Nanobody variants against a group II intron maturase-specific domain protein

The target was the group II intron maturase-specific domain-containing protein from a Lentisphaerota bacterium.

Target sequence: MGKTRTGIHAESLLRFRRKVRKLTARDRGRSLAAVIGELNSLLRGWGGYFRPGLCETLAGELDHWIRRRLRAYVWTQWQLPRTRVSNLVERGTAQRWAVAVGNTRKGAWRLSKNGTVCAALPDDWFTRSAGVILLGSFCQ

Starting nanobody, numbered sequentially: EVQLVESGGGLVQAGGSLGLSCSASGLSIFFFAMGWYRQAPGKQREFVARIYVNGDTDYADTVKGRFTISRDNAKNTVYLQMNSLKPEDTAVYYCSSDYTEDTSYWGQGTLVTVSS

Predicted structure:
């Protein structure tokens, strides 16, 4: 029921998720701009093709996960604690929280759910400023 | 404090070219969409060009093919190359930065005058 309610086969979703994971793999060494460009090509093609079966609930779940992938990517790109602290402060994080989060030994995937990191890279930033074409834009 | 400072404005003959720049301080433009708007006397401020973090660009129809926006993140600067200028392009040009709906900044503007 849930898998077929959207008109999109589970195998297609698994393949899509695999492609997104490959494009956003944190060990690629590609610039954020290049990753977003590649990701947008995938999202335009897949979202356009599956538009008739792409409901708001599924698009929202996939978009949440894509944003998390990108937050982890950005966190990894910052690399050094001083860079992470500086970027968090610049995005409105209080100094003491930026120092605490920026100096963490926790991995990027765990940090991509962190409230401080999410507040620094909020949902609307991805579409408004970063240029990400999220699946919600294809929903009817 | 955040400042956006435009430069490069001036008087130019129709058909000519002019390059504007916008230097940012107090923020790193890397994570911002950067843009140019313009306002002619007695008219509303209008969109000219925008460049996103990923490098994608948007242009107003009235400037497509003539204007090019670009950015240099290392210099914390955004540029507007204006070619084939027309008297209708006469305006004060404003640099903008945009992060979220609630976070945007504006420069003071630079005057561009295009004489016929």
């Amino acid at each position: 029921m849930g898998k077929t309610r959207t008109g999109i086969h589970a195998e297609s979703l698994l393949r899509f998720r695999r492609k997104v994971r490959k494009l956003t793999a944190r060990d690629r060494g590609r610039s954020l701009a290049a990753v977003i460009g590649e990701l947008n090509s995938l999202l335009r093609g897949w979202g356009g093709y599956f538009r008739p079966g792409l409901c708001e609930t599924l698009a929202g779940e996939l978009d949440h996960w894509i944003r998390r992938r990108l937050r982890a990517y950005v966190w990894t790109q910052w690399q050094l604690p001083r860079t992470r602290v500086s970027n968090l402060v610049e995005r409105g994080t209080a100094q003491r929280w930026a120092v605490a989060v920026g100096n963490t030994r926790k991995g990027a995937w765990r940090l991509s759910k962190n409230g401080t990191v999410c507040a620094a890279l909020p949902d609307d930033w991805f579409t408004r400023s970063a240029g990400v074409i999220l699946l919600g834009s294809f929903c009817q | 404090e955040v400042q956006l400072v435009e430069s490069g404005g001036g008087l130019v003959q129709a058909g000519g070219s002019l390059g504007l720049s916008c230097s940012a301080s107090g923020l790193s433009i890397f994570f911002f969409a950067m843009g140019w708007y313009r306002q002619a006397p007695g008219k509303q401020r209008e969109f000219v060009a925008r460049i996103y973090v990923n490098g994608d660009t948007d242009y107003a129809d009235t400037v497509k093919g003539r204007f090019t926006i670009s950015r240099d993140n290392a210099k914390n600067t955004v540029y507007l190359q204006m070619n084939s200028l027309k008297p209708e392009d006469t305006a004060v040009y404003y640099c903008s930065s945009d992060y979220t709906e609630d976070t945007s900044y504006w420069g003071q503007g630079t005057l561009v005058t295009v004489s016929s």

Every structure and effect described here came from a computer prediction, and none was measured.

The first variant made two swaps in CDR3, D98E and E101R. Asp98 had formed a salt bridge with target Arg128, while Glu101 sat near the like charge of target Asp124. Predicted affinity improved. Glu98 kept the salt bridge, and Arg101 retained a backbone hydrogen bond to Asp124 while resting against Arg128. Relief of charge repulsion probably helped, though neither swap was tested alone. This became the parent sequence.

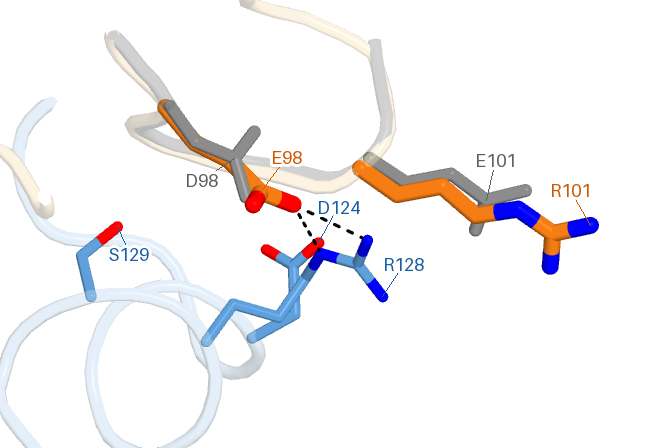
D98E and E101R, with old side chains in gray, new ones in orange, and target Asp124, Arg128 and Ser129 in blue. In every panel, a dashed line is a polar contact in that particular model; a bond that most other predictions lack is treated as absent in the text.

Next came F31Q, V53S and N54I. Phe31 in CDR1 had nestled among target Leu32, Val74, Trp78, Arg91 and Trp125, while Val53 and Asn54 in CDR2 paired backbone to backbone with target Ser129 and Ala130. Modelled binding fell far below that of the parent sequence, and no reliable binding arrangement emerged. Losing hydrophobic contact at binder positions 31 and 53 was a plausible cause.

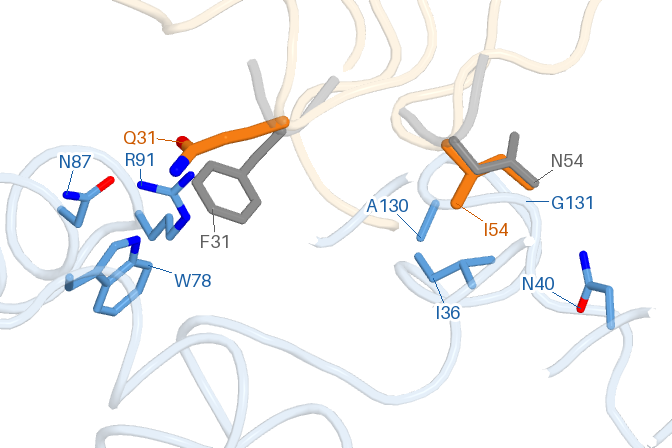
F31Q and N54I, overlaid on the parent pose, near target Ile36, Trp78 and Arg91.

The third variant combined N54S, Y99T and T100V. Asn54 had touched target Ile36 and Gly131. In CDR3, Tyr99 and Thr100 both lay against target Pro122 and Trp125, and Tyr99 also hydrogen bonded to target Arg91 and the Ala120 backbone. The swaps sharply lowered predicted affinity. The nanobody could not be placed with confidence, perhaps because threonine could not fill the space left by the ring.

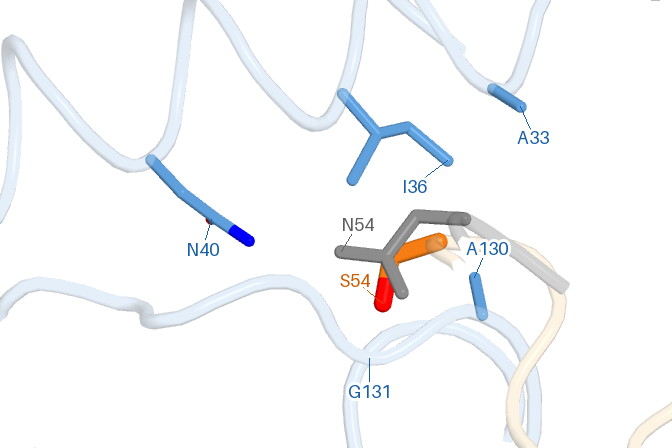
N54S beside target Ile36, Ala130 and Gly131.

Y52N, T100W and R101Y followed. Tyr52 in CDR2 had covered target Arg128, Ser129 and Gly131, while Thr100 and Arg101 both contacted target Asp124. Computed affinity was greatly reduced, and the complex was poorly defined. Either removing the CDR2 ring or crowding CDR3 could have been responsible.

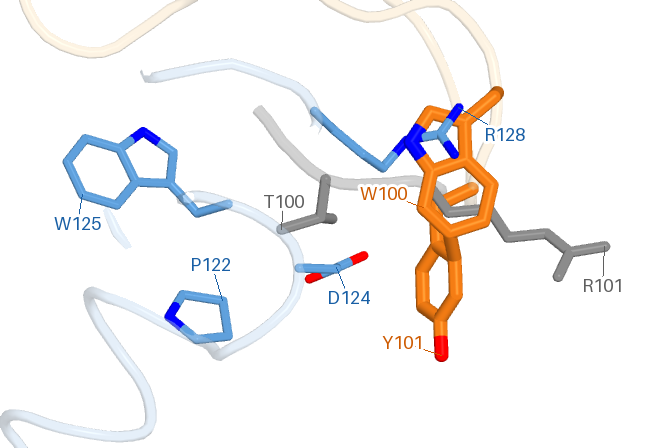
T100W and R101Y, overlaid on the parent pose, near target Pro122, Asp124, Trp125 and Arg128.

F31M and Y52D replaced the rings facing target Trp78 and Arg128, respectively. In the model, binding moved steeply downward. The nanobody shifted: Met31 still reached target Val74, Arg91 and Trp125 but missed Leu32 and Trp78, Asp52 only grazed the surface, and Thr100 left target Pro122. Both sites seemed to prefer a broad aromatic side chain, although the two effects could not be separated.

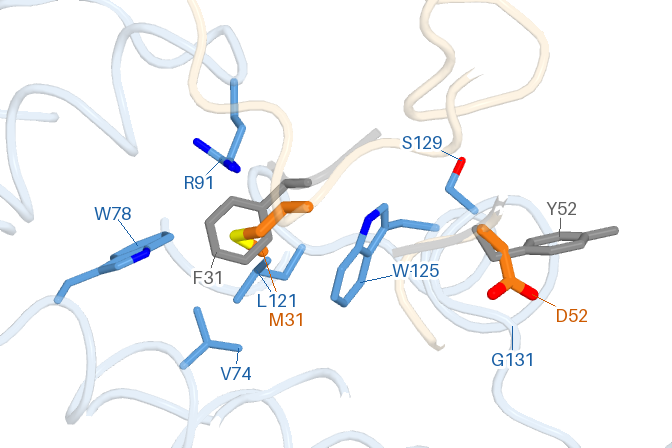
F31M and Y52D with target Val74, Trp78, Trp125 and Ser129.

Another variant carried F31W, Y52S and T100M. Phe31 and Thr100 had both touched target Trp125, and Tyr52 had lain along target Arg128 and Ser129. These swaps cut predicted affinity severely. No dependable pose remained to explain why, though the loss of the Tyr52 ring was again a suspect.

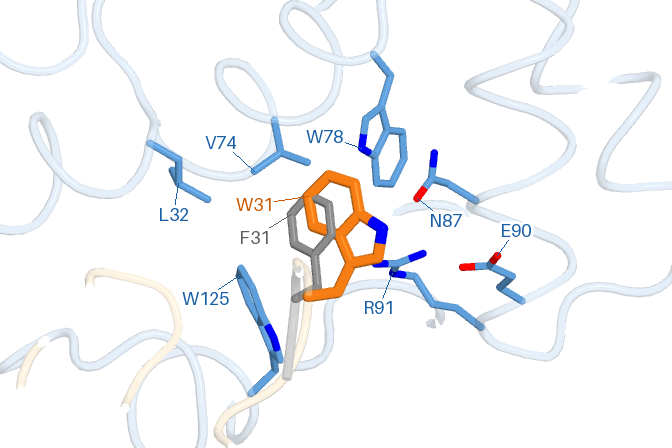
F31W, overlaid on the parent pose, among target Val74, Trp78, Arg91 and Trp125.

N54V and Y99K altered the residues resting on target Ile36 and Arg91, respectively. Expected affinity was much reduced, with no convincing docked structure. Lysine removed a ring and would have brought a positive charge near Arg91, a likely penalty, but the valine may also have contributed.

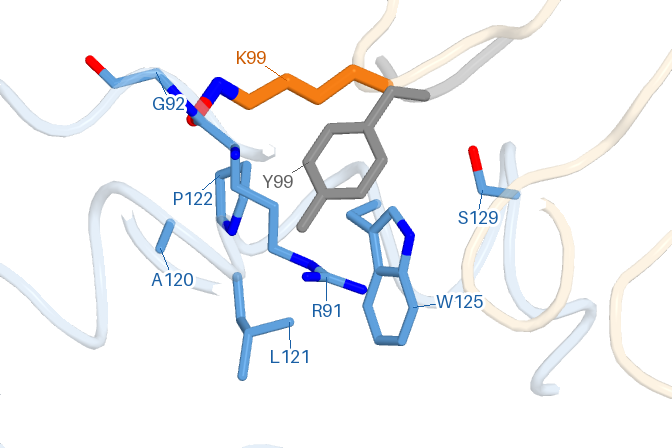
Y99K near target Arg91, Pro122 and Trp125.

F31W was then combined with T100R and R101Y. Phe31 had occupied the hydrophobic patch around target Trp78, Thr100 had touched target Pro122, Asp124 and Trp125, and Arg101 had leaned on target Arg128. Modelled binding stayed about level, and the parent sequence was kept. Trp31 reached the same neighbors as phenylalanine, and Arg100 formed a salt bridge with Asp124, but binder Tyr99 lost its backbone hydrogen bond to target Ser129. Gains and losses may have cancelled. Tolerance of F31W and R101Y here suggested that their earlier partner swaps had caused those drops.

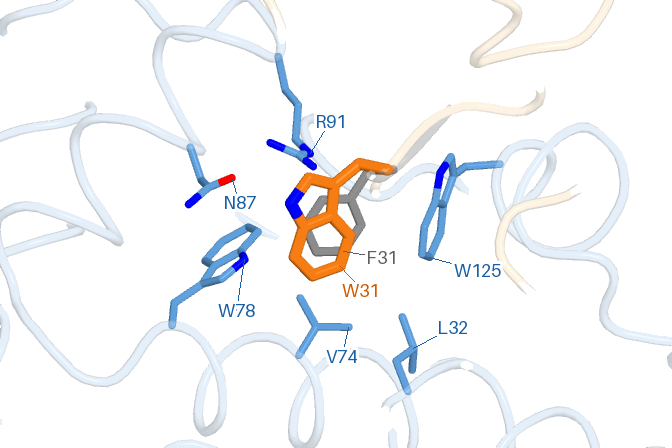
F31W among target Leu32, Val74, Trp78 and Trp125.

The next swaps were S28R, E98Y and T100M. Ser28 in CDR1 had only brushed target Glu90, Glu98 had paired with target Arg128, and Thr100 had sat on target Pro122. Together they left predicted affinity essentially unchanged and were not carried forward. Arg28 gained a salt bridge to Glu90, Tyr98 hydrogen bonded to target Asp124 and Arg128, and Met100 reached target Arg91. The loss of the Glu98 salt bridge and two of binder Tyr99's original hydrogen bonds apparently offset these gains.

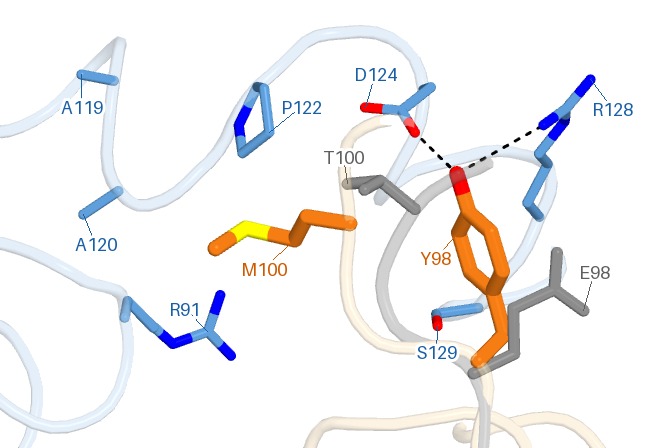
T100M and E98Y with target Arg91, Pro122, Asp124 and Arg128.

Y99W was tried alone. Tyr99 had fitted against target Arg91, Pro122 and Trp125. Predicted affinity was greatly reduced, and the nanobody had no well-defined position. Being aromatic was evidently not enough, and the larger indole probably did not fit.

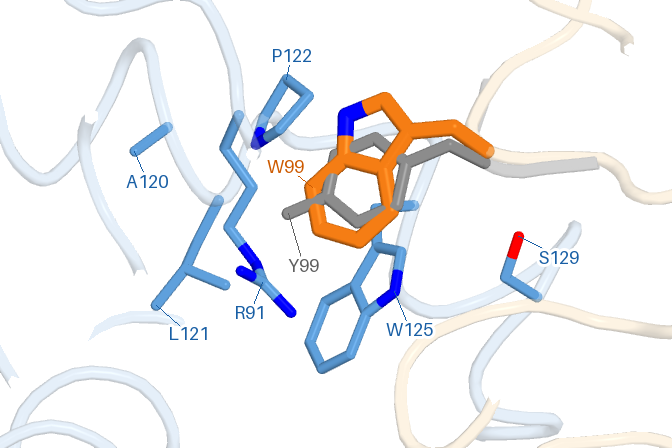
Y99W beside target Arg91, Ala120, Pro122 and Trp125.

F31A, N54M and T100E changed all three CDRs, at residues touching target Trp78, Ile36 and Asp124, respectively. Computed binding moved far downward, leaving no trustworthy pose. Alanine would have left the hydrophobic patch largely uncovered, and glutamate could have repelled Asp124.

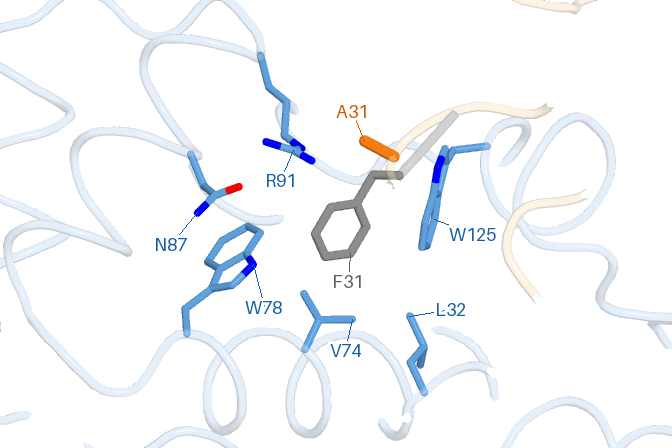
F31A, overlaid on the parent pose, near target Val74, Trp78 and Trp125.

F31E changed only the ring lying among target Val74, Trp78, Arg91 and Trp125. This swap drastically lowered predicted affinity, and no settled complex emerged. Even with Arg91 nearby, burying a carboxylate in such nonpolar surroundings was probably too costly.

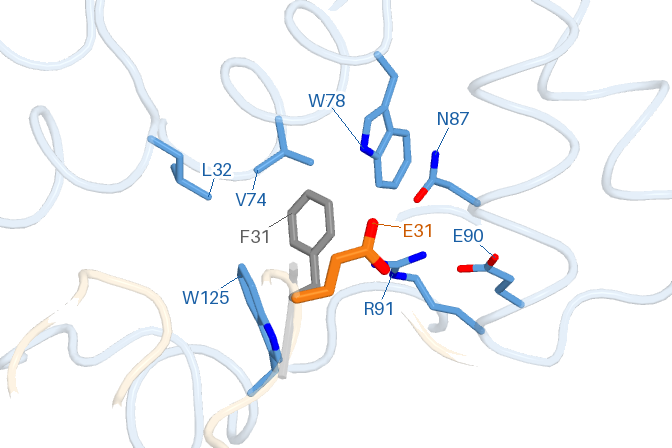
F31E, overlaid on the parent pose, near target Trp78, Arg91 and Trp125.

T100I was another single swap, at the threonine touching target Pro122, Asp124 and Trp125. Expected affinity was sharply reduced. The pose became uncertain, and the contacts offered no clear explanation. Since flexible arginine and methionine had each been tolerated in one combination, the site may have disliked added bulk on a rigid, beta-branched side chain.

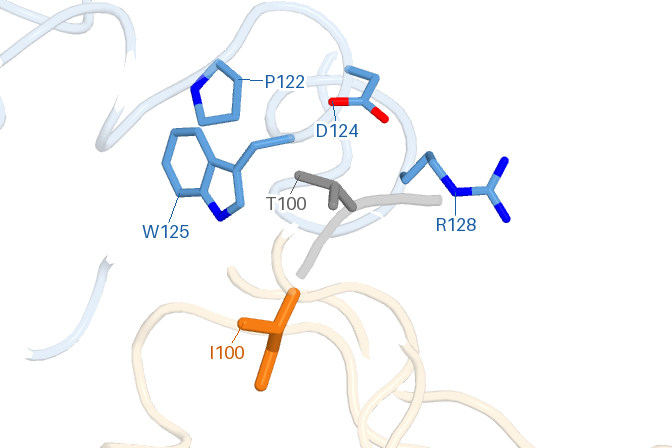
T100I, overlaid on the parent pose, beside target Pro122, Asp124 and Trp125.

Y52F removed the hydroxyl from the ring covering target Arg128, Ser129 and Gly131. In the model, binding moved upward. Phe52 kept the same contacts, so they did not explain the gain, but shedding a hydroxyl with no hydrogen bond to the target may have made the ring easier to bury. This variant became the parent sequence.

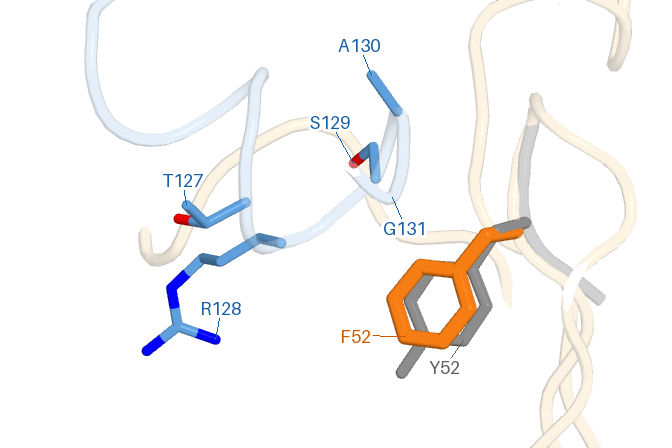
Y52F against target Arg128, Ser129 and Gly131.

V53L, Y99F and T103R came next. Val53 had touched target Ser129 and Ala130, Tyr99 had hydrogen bonded to target Arg91 and Ala120, and Thr103 in CDR3 had made no lasting contact. The swaps raised predicted affinity, and all three joined the parent sequence. Leu53 kept its backbone pairing while extending to target Leu32, Ala33 and Trp125. Phe99 gave up those two hydrogen bonds but preserved the ring contacts, and Arg103 hydrogen bonded to the backbone of target Glu90. Fuller hydrophobic packing and the new bond plausibly helped, but no single swap could be credited.

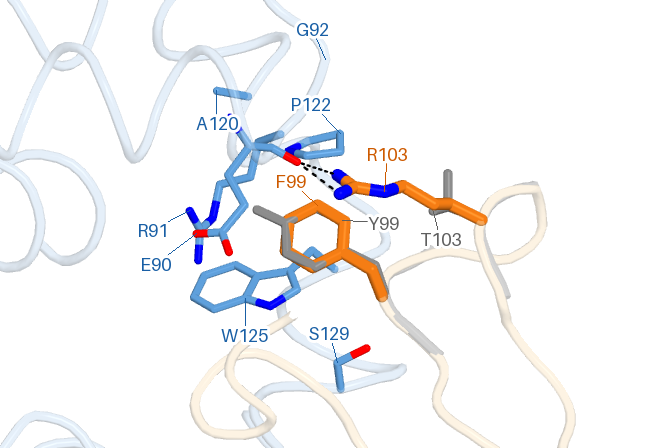
Y99F and T103R with target Glu90, Arg91, Pro122 and Trp125.

F52Y and N54F were then paired. Phe52 had rested on target Arg128, Ser129 and Gly131, while Asn54 touched target Ile36 and hydrogen bonded to the target backbone at Ala130 and Gly131. Computed affinity was greatly reduced, so the parent sequence stayed. Tyr52 kept the ring's contacts. Phe54 reached target Leu32, Ala33 and Ile36 but lost both hydrogen bonds, and binder Phe31 came away from target Val74 and Trp78. The bulky new ring probably disturbed the fit, adding to any cost of restoring the hydroxyl.

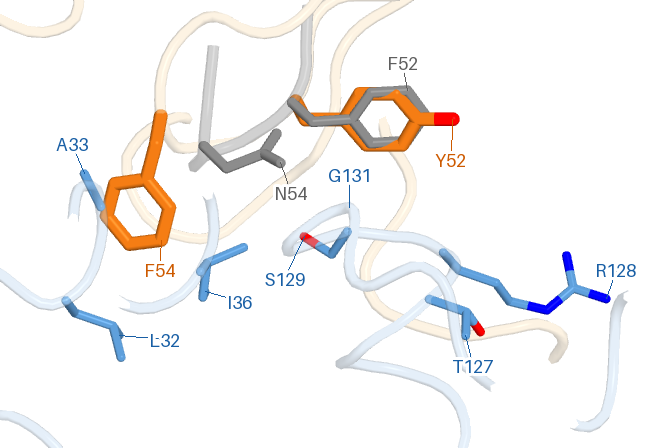
N54F and F52Y near target Leu32, Ile36, Arg128 and Gly131.

The best design overall carried Y52F, V53L, D98E, Y99F, E101R and T103R, and was predicted to bind far better than the starting nanobody.

Final sequence: EVQLVESGGGLVQAGGSLGLSCSASGLSIFFFAMGWYRQAPGKQREFVARIFLNGDTDYADTVKGRFTISRDNAKNTVYLQMNSLKPEDTAVYYCSSEFTRDRSYWGQGTLVTVSS

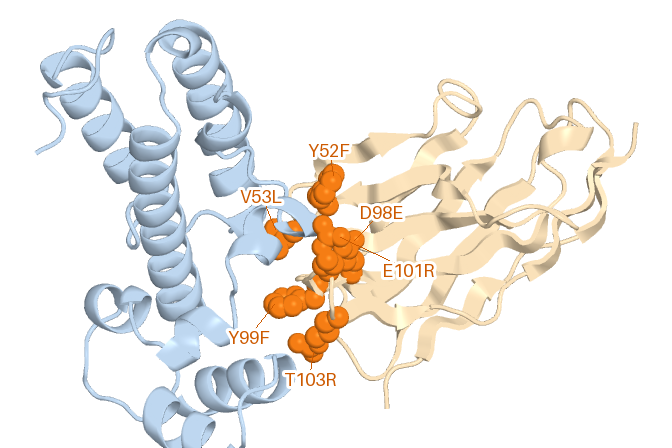
The final complex, with the target in pale blue, the binder in pale orange, and side chains that differ from the start as orange spheres.

The predictions favored a binder built around three aromatic rings: position 31 in the target's Val74, Trp78 and Trp125 patch, position 52 over target Arg128 and Ser129, and position 99 against target Arg91 and Pro122. Phenylalanine suited all three. In CDR2, they favored Leu53 for hydrophobic reach and Asn54 for hydrogen bonding, both paired with the target backbone. In CDR3, the preferred combination had Glu98 facing target Arg128, arginine instead of an acid at 101 near target Asp124, and Arg103 reaching target Glu90. Nothing tried improved on threonine at binder position 100.

The clearest things to avoid in the binder, from single swaps, were glutamate at 31, tryptophan at 99 and isoleucine at 100. Every variant that removed one of the three rings or replaced Asn54 was also predicted to bind much more weakly, although Asn54 was never changed alone.